The target was an integrase from Enterobacterales, or possibly one domain of it. Its site consisted mainly of strands and loops, and the binder was an antibody Fv.

Target sequence: MKLSQLEAGMTVWSLSRSKMGNTTIKTVTLHSVVIQEVHDNHVIARWNGNAPRRFGETAISGWKKDKPILIRDRSGSARLATREEKAQILKTE

Starting binder: VH: QVQLQQSGAELARPGASVKLSCKATGYTFTDYGMQWVKQRPGQGMEWIGAIDPFNGNARYTQKFKGKATLTADKSSSTAFMQLRSLASEDSAVYYCARTLLGSPYAGMDYWGQGTTLTVSS VL: QAVVTQESALTTSPGETVTLTCRSSTGAITDGDYLNWVQEKPDHLFTGLIGGTSYRLPGVPARFSGSLIGDKAALTITGAQTEDEAIYFCALEIGNRWVFGGGTKLTVL

Backbone model:
Amino acid sequence: MKLSQLEAGMTVWSLSRSKMGNTTIKTVTLHSVVIQEVHDNHVIARWNGNAPRRFGETAISGWKKDKPILIRDRSGSARLATREEKAQILKTE
Amino acid sequence: QVQLQQSGAELARPGASVKLSCKATGYTFTDYGMQWVKQRPGQGMEWIGAIDPFNGNARYTQKFKGKATLTADKSSSTAFMQLRSLASEDSAVYYCARTLLGSPYAGMDYWGQGTTLTVSS
Amino acid sequence: QAVVTQESALTTSPGETVTLTCRSSTGAITDGDYLNWVQEKPDHLFTGLIGGTSYRLPGVPARFSGSLIGDKAALTITGAQTEDEAIYFCALEIGNRWVFGGGTKLTVL
């Protein structure tokens, strides 16, 4: 997202890839980010419910407006859903 | 009848290692994930990690990386957790729990009876 | 760090309806969240009750139901029975990890 799209009280989503096992395979991980204050070049936000801290435009650029839909294996390791997979999951709405 | 049978109680010294087992019966072992959970009095329930027994892919919470190693043996339908460099804080009851498949219904449906680990100096 | 909060204890009587709640420190619980209600009976007997918001797992008595109430997840026991005296945990997947609540001790008198 861009800084200009953020407002206090908004919830956005931090997406990262990390190694959660002893393998070379990375998993997609989501954390909620609740915006508290919007400033000229940064925000103050609670990342994953933690104490408020400063985030700059580089961090903000990686945030998603809507919670991404994930596909998981049996361990819970995750990837982003494809457009087709999203459509199948959302068709009940 | 789905059943998860865990290995018996363990007594260990600080610095030792232990390997806990969880034998699955009553379902196709490789069709479901296996979770591991730690319970200590006053500390509540802690999720350790999970393994996909089909491909052996395991993931861990940060606290347990380097502490725990999850493996699965398809031929015996048994999941294992090895804990190394044991310390007093590793004294707990450890559970295995099967992961229910299906995107909106993922969760722990069947649980083992727990294995008590006591680490004493 | 994410915290999942439950009532520490509730008391009910046989035949009454009781509702247990589960709250996340990271925001509202929604239908898109992986959520699990689990029962612990004496001697470490754990049984899954509800997967996701409302899916009653196979073999679970029909008196157990799951729902969302505002920002919280809820477990409702309609017509509580004496054998329902137990500790009830909610678990929520946050940041690709399961986070357990502290558990609610339900007493049925």

All structures here were computer models, and the binding outcomes were predicted from them, not measured. Numbering is sequential along each chain and follows no antibody scheme. Each variant was built on and compared with the reference, the best design so far, beginning with the starting binder.

## Variant 1

Heavy-chain F54L + light-chain E93Y replaced a ring resting against target R74 and a glutamate salt-bridged to target R72. The predicted outcome was a loss of binding. No reliable pose emerged, but removing the charge opposite target R72 was a plausible cost.

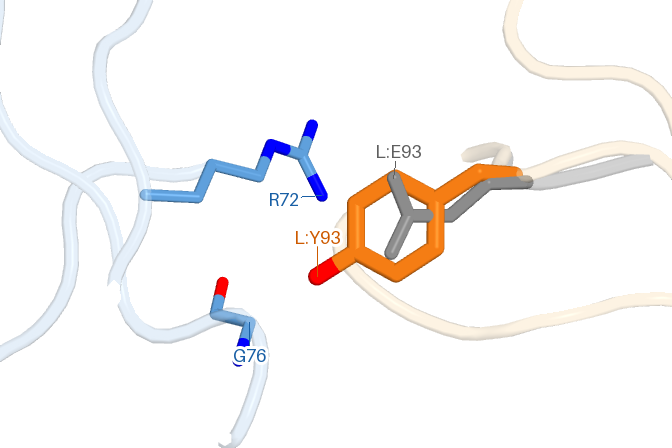
Light-chain E93Y overlaid on the reference pose, with the old side chain gray, the new one orange, and target R72 and G76 blue. Dashes in these pictures mark polar contacts in a single prediction; the text follows the consensus of the predictions, so the two can differ.

## Variant 2

Heavy-chain A50T + light-chain D33L altered an alanine touching target S75 and an aspartate paired with target K67. The pair was flagged as probably looser than the reference. Its contacts were uncertain, though leucine cannot form a salt bridge and branched threonine may have crowded the target loop.

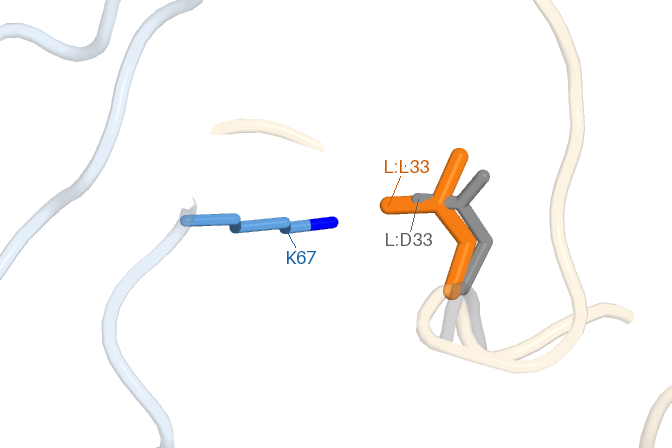
Light-chain D33L overlaid on the reference pose near target K67.

## Variant 3

Heavy-chain A50S + R59E changed two neighbors of target S75. The arginine had hydrogen-bonded to that residue's backbone and lain against target M20 and G76. Following these substitutions, the binder was expected to hold less tightly. It could not be placed confidently; glutamate's inability to donate a hydrogen bond may have contributed.

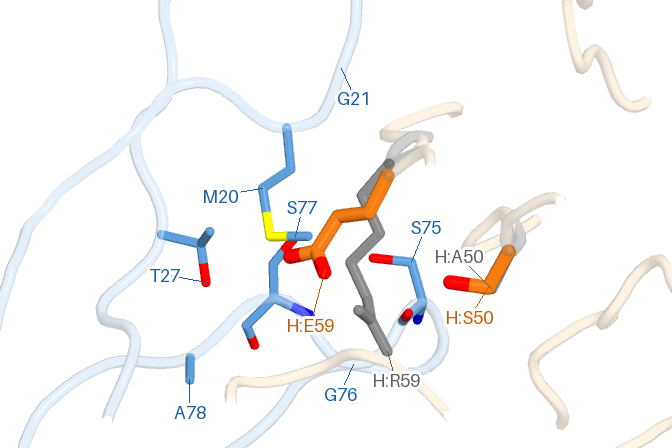
Heavy-chain A50S + R59E overlaid near target M20, S75 and G76.

## Variant 4

Heavy-chain G33K + light-chain D33E enlarged a glycine grazing target R74 and lengthened the acid paired with target K67. The binder ended up with worse predicted binding and no dependable pose. Lysine may have repelled target R74, or the longer acid may have fitted poorly despite keeping its charge.

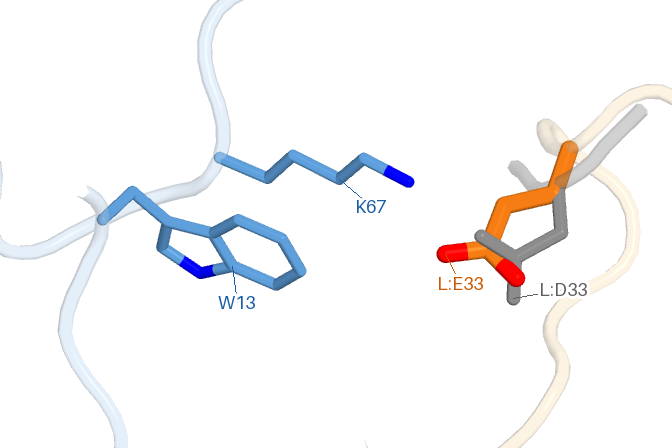
Light-chain D33E overlaid near target W13 and K67.

## Variant 5

Heavy-chain G33Y + D52N changed the same glycine and an aspartate that salt-bridged target R74, hydrogen-bonded to its backbone and touched target S75, while lying near the like-charged target D73. Modelling suggested poorer binding. The geometry was unresolved, leaving both lost charge and added bulk as possible causes.

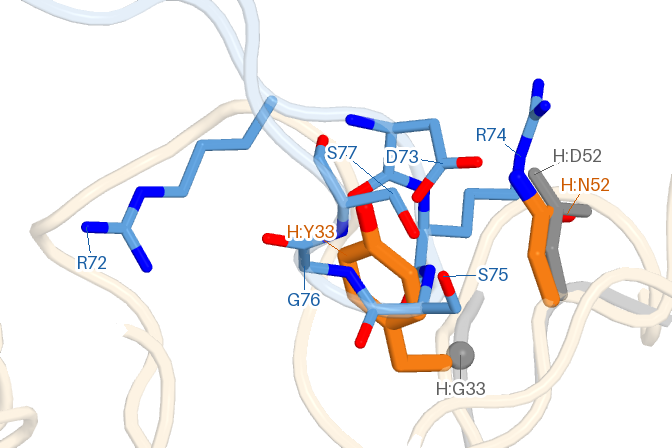
Heavy-chain G33Y + D52N overlaid near target D73, R74 and S75.

## Variant 6

Heavy-chain M108L + light-chain L57V exchanged residues without stable target contacts. The computed outcome was essentially no change, so the reference stayed. Neither new residue engaged the target, which probably explained the tolerance. Elsewhere, heavy-chain R59 reached target S77, and light-chain N96 traded a hydrogen bond with target T27 for one with the target V28 backbone.

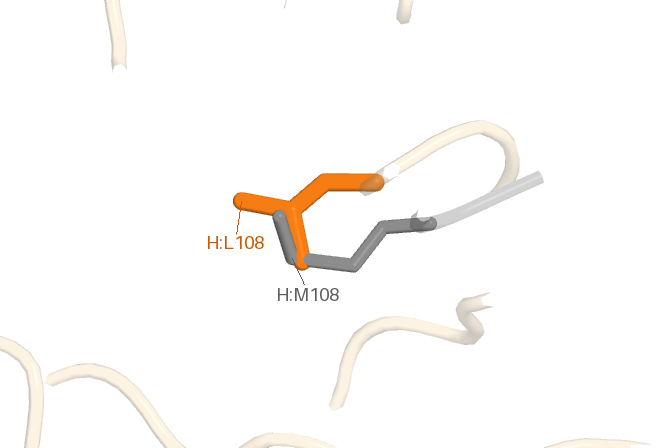
Heavy-chain M108L, with no target residue near enough to draw.

## Variant 7

Light-chain T26E + G95L replaced a threonine that touched target N48 and bonded through its backbone to target S32, and a glycine skimming target T29, L30 and H31. Prediction flagged this variant as probably looser. No clear pose explained why, although leucine may have needed more room than the target strand allowed.

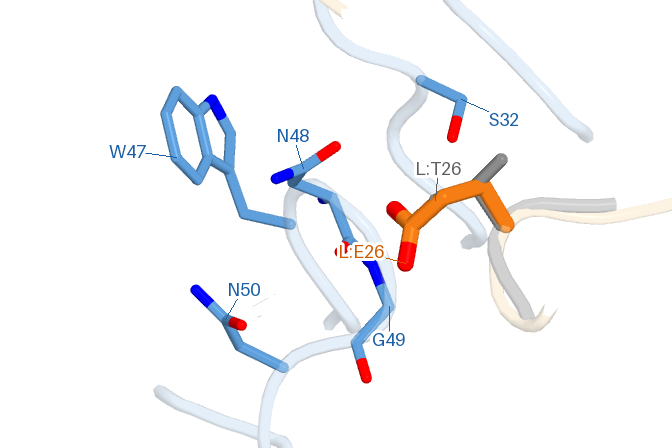
Light-chain T26E overlaid near target S32, N48 and N50.

## Variant 8

Heavy-chain D52Q + light-chain R97V changed the salt-bridge partner of target R74 and an arginine lying against target M20. Afterward, the binder was expected to bind less tightly. Its placement was uncertain, but neutralizing heavy-chain D52 was again a suspect.

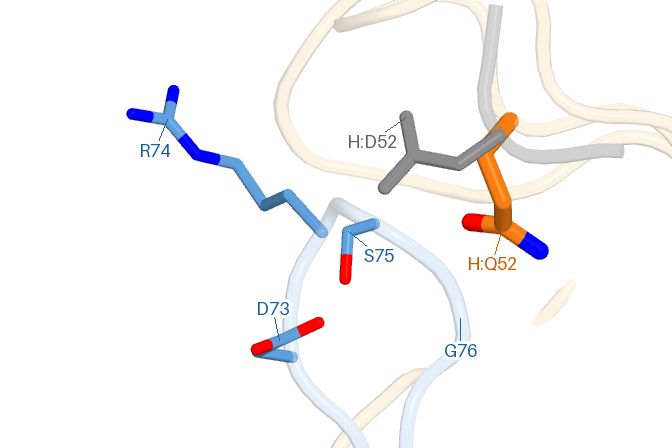
Heavy-chain D52Q with target D73, R74, S75 and G76.

## Variant 9

Heavy-chain Y32Q + N57L altered peripheral residues, the tyrosine brushing target R74 and the asparagine brushing target T23, D73 and S75. In the model, the binder ended up binding worse. There was no trustworthy pose, and such faint original contacts did not explain the loss.

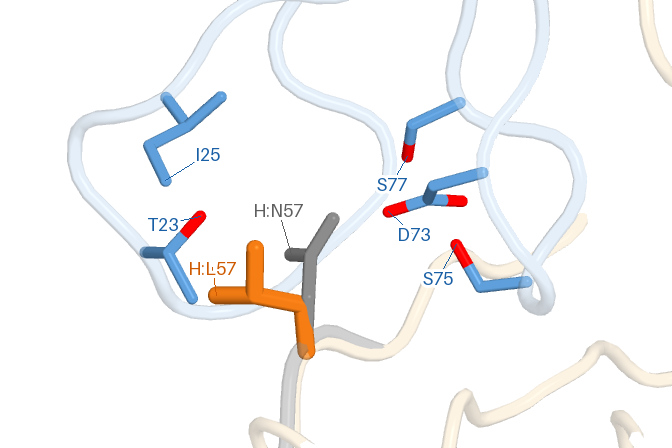
Heavy-chain N57L overlaid near target T23, D73 and S75.

## Variant 10

Heavy-chain F54E + R59N replaced the ring against target R74 and the arginine spanning target M20, S75 and G76. Modelling suggested far better binding, and this variant became the reference.

Heavy-chain N59 kept contact with target M20 and hydrogen-bonded to the backbones of target G21 and S75 and the side chains of target S75 and S77. A short amide, able both to donate and to accept hydrogen bonds, apparently suited this meeting of two loops. Heavy-chain E54 only grazed target R74, though its charge may have helped. Elsewhere, heavy-chain L101 settled against target D73, light-chain E93 nestled against target R72, and heavy-chain D52 no longer lay close to the charge of target D73. Neither substitution could be credited alone.

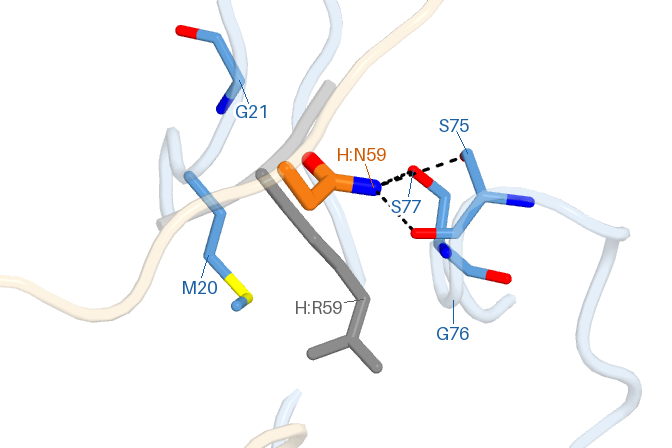
Heavy-chain R59N with target M20, G21, S75 and S77.

## Variant 11

Heavy-chain D31N + N59I changed an aspartate now just brushing target R74 and the asparagine linking the two target loops. The predicted outcome was a large loss of binding. No pose was convincing, perhaps because isoleucine, though similar in size to asparagine, offered no side-chain hydrogen bonds.

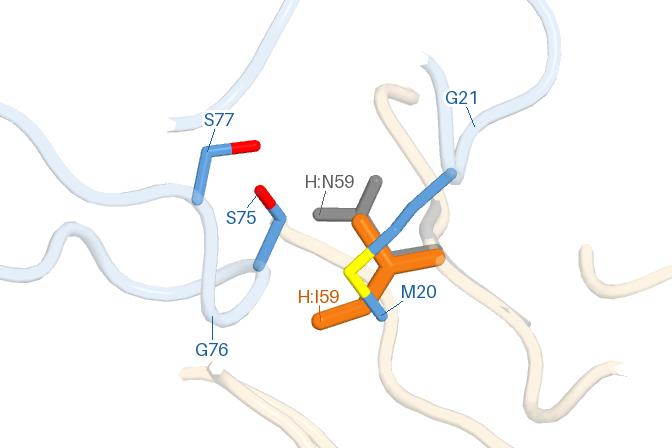
Heavy-chain N59I overlaid near target M20, G21, S75 and S77.

## Variant 12

Heavy-chain N59R + P104D returned the loop-linking asparagine to arginine and replaced a proline skimming target I89 and E93. Following these substitutions, much weaker binding was expected. The contacts could not be established. Arginine may have undone the hydrogen-bond network, while aspartate may have repelled target E93.

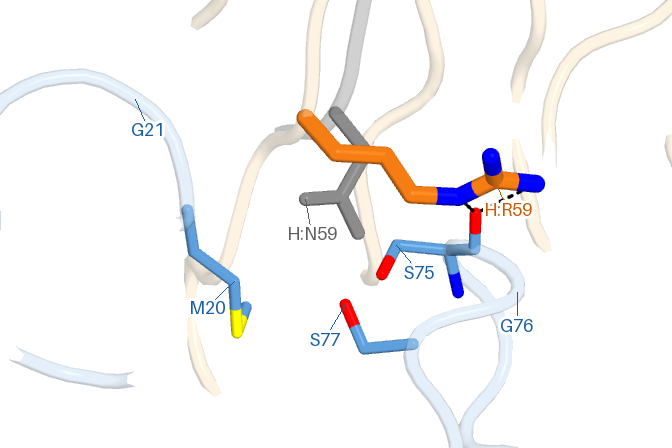
Heavy-chain N59R with target M20, G21, S75 and S77.

## Variant 13

Heavy-chain D52L + S103T replaced the acid paired with target R74 and a serine lightly touching target I89 and T92. The pair was flagged as probably far looser than the reference. It lacked a reliable pose; placing a hydrocarbon where the target arginine had met a counter-charge was a likely problem.

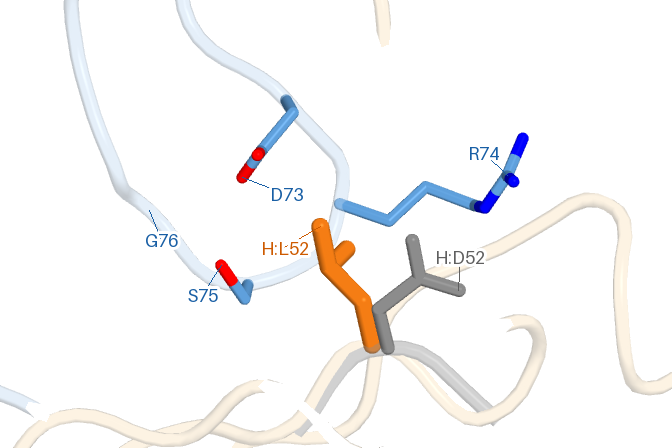
Heavy-chain D52L overlaid near target D73, R74 and S75.

## Variant 14

Heavy-chain N59K + light-chain T26P changed the loop-linking asparagine and the threonine whose backbone bonded to target S32. The binder ended up with far worse computed binding and an unsettled pose. Lysine probably could not reproduce the amide's bonds, and proline, which lacks a backbone NH, may have disturbed the light-chain contact.

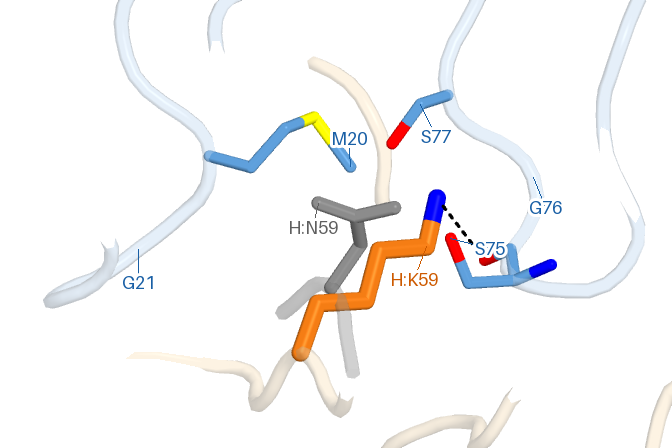
Heavy-chain N59K with target M20, G21, S75 and S77.

## Variant 15

Heavy-chain T30K + light-chain E93Y altered a threonine whose backbone bonded to target R74 and the glutamate paired with target R72. Modelling suggested much poorer binding. The new contacts were unclear, but both substitutions made the binder less negative opposite the target arginines, which was probably unfavorable.

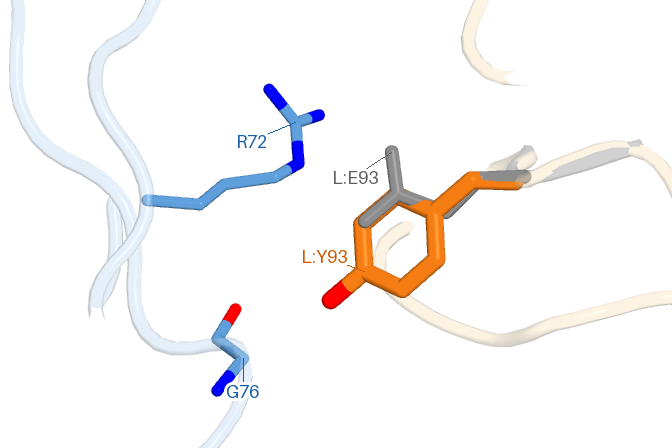
Light-chain E93Y overlaid near target R72 and G76.

## Variant 16

Heavy-chain D31K + light-chain G32Q replaced the aspartate brushing target R74 and a glycine whose backbone bonded to target K67. The predicted outcome was an improvement, and both substitutions joined the reference.

Heavy-chain K31 hydrogen-bonded through its backbone to target R74, while light-chain Q32 only grazed target K67. This trade did not clearly explain the gain. A backbone contact may, however, have let the lysine keep its charge away from the arginine.

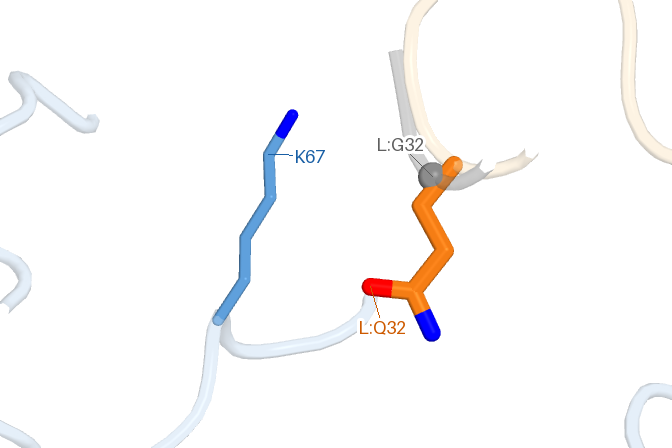
Light-chain G32Q with target K67.

## Variant 17

Heavy-chain Y32F + T99A removed hydroxyl groups from two residues at the fringe of target R74. Prediction flagged the pair as probably looser than the reference. Heavy-chain F32 still brushed that arginine, but A99 had no lasting contact. Heavy-chain D52 again approached the like-charged target D73, and heavy-chain K65 lost its packing against target M20. These shifts may have outweighed a hydrogen bond gained between light-chain N96 and target R72.

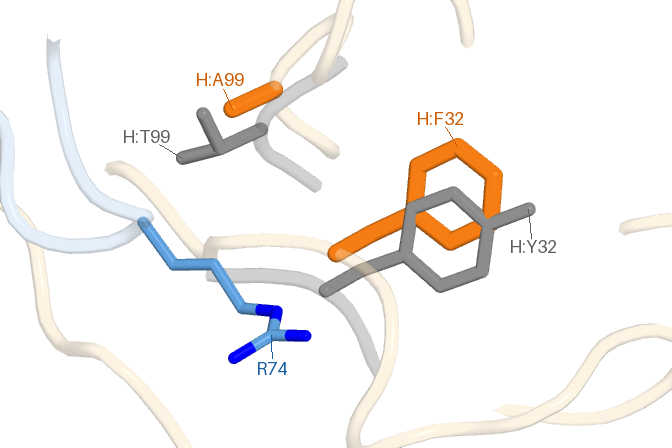
Heavy-chain Y32F + T99A with target R74.

## The final design

The best design was variant 16, carrying heavy-chain D31K + F54E + R59N and light-chain G32Q. It was predicted to bind far better than the start, with moderate confidence in the modelled interface.

Final binder: VH: QVQLQQSGAELARPGASVKLSCKATGYTFTKYGMQWVKQRPGQGMEWIGAIDPENGNANYTQKFKGKATLTADKSSSTAFMQLRSLASEDSAVYYCARTLLGSPYAGMDYWGQGTTLTVSS VL: QAVVTQESALTTSPGETVTLTCRSSTGAITDQDYLNWVQEKPDHLFTGLIGGTSYRLPGVPARFSGSLIGDKAALTITGAQTEDEAIYFCALEIGNRWVFGGGTKLTVL

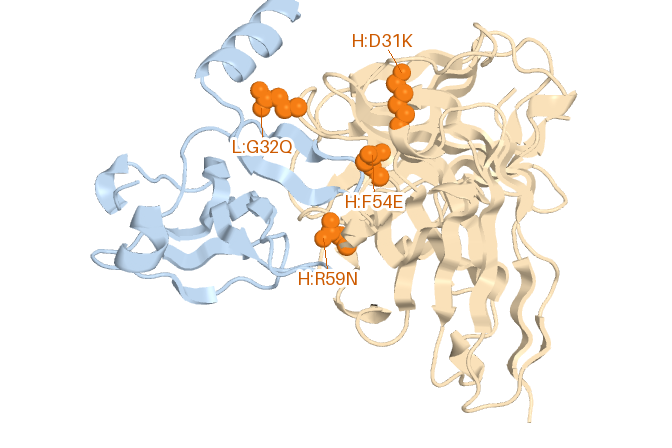
The whole final complex, with the target pale blue, the binder pale orange and side chains differing from the start as orange spheres.

## What the predictions favored

The predictions favored acids facing the target's basic residues: heavy-chain D52 at target R74, light-chain E93 at target R72 and light-chain D33 at target K67. Backbone bonds from heavy-chain T30 and K31, and packing from heavy-chain L101 and light-chain Y34, further surrounded the arginines.

They also favored a short, neutral amide at heavy-chain 59, linking target G21 with S75 and S77, introduced together with glutamate at heavy-chain 54. Nearby, heavy-chain W47, Y60 and K65 gathered around target M20, while polar light-chain N96 bonded to the target strand from T27 to T29.

The changes to avoid appeared to be neutralizing the salt-bridging acids, putting charged or hydrophobic residues at heavy-chain 59, and adding bulk at heavy-chain G33. Because every variant carried two substitutions, each of these preferences remained an inference.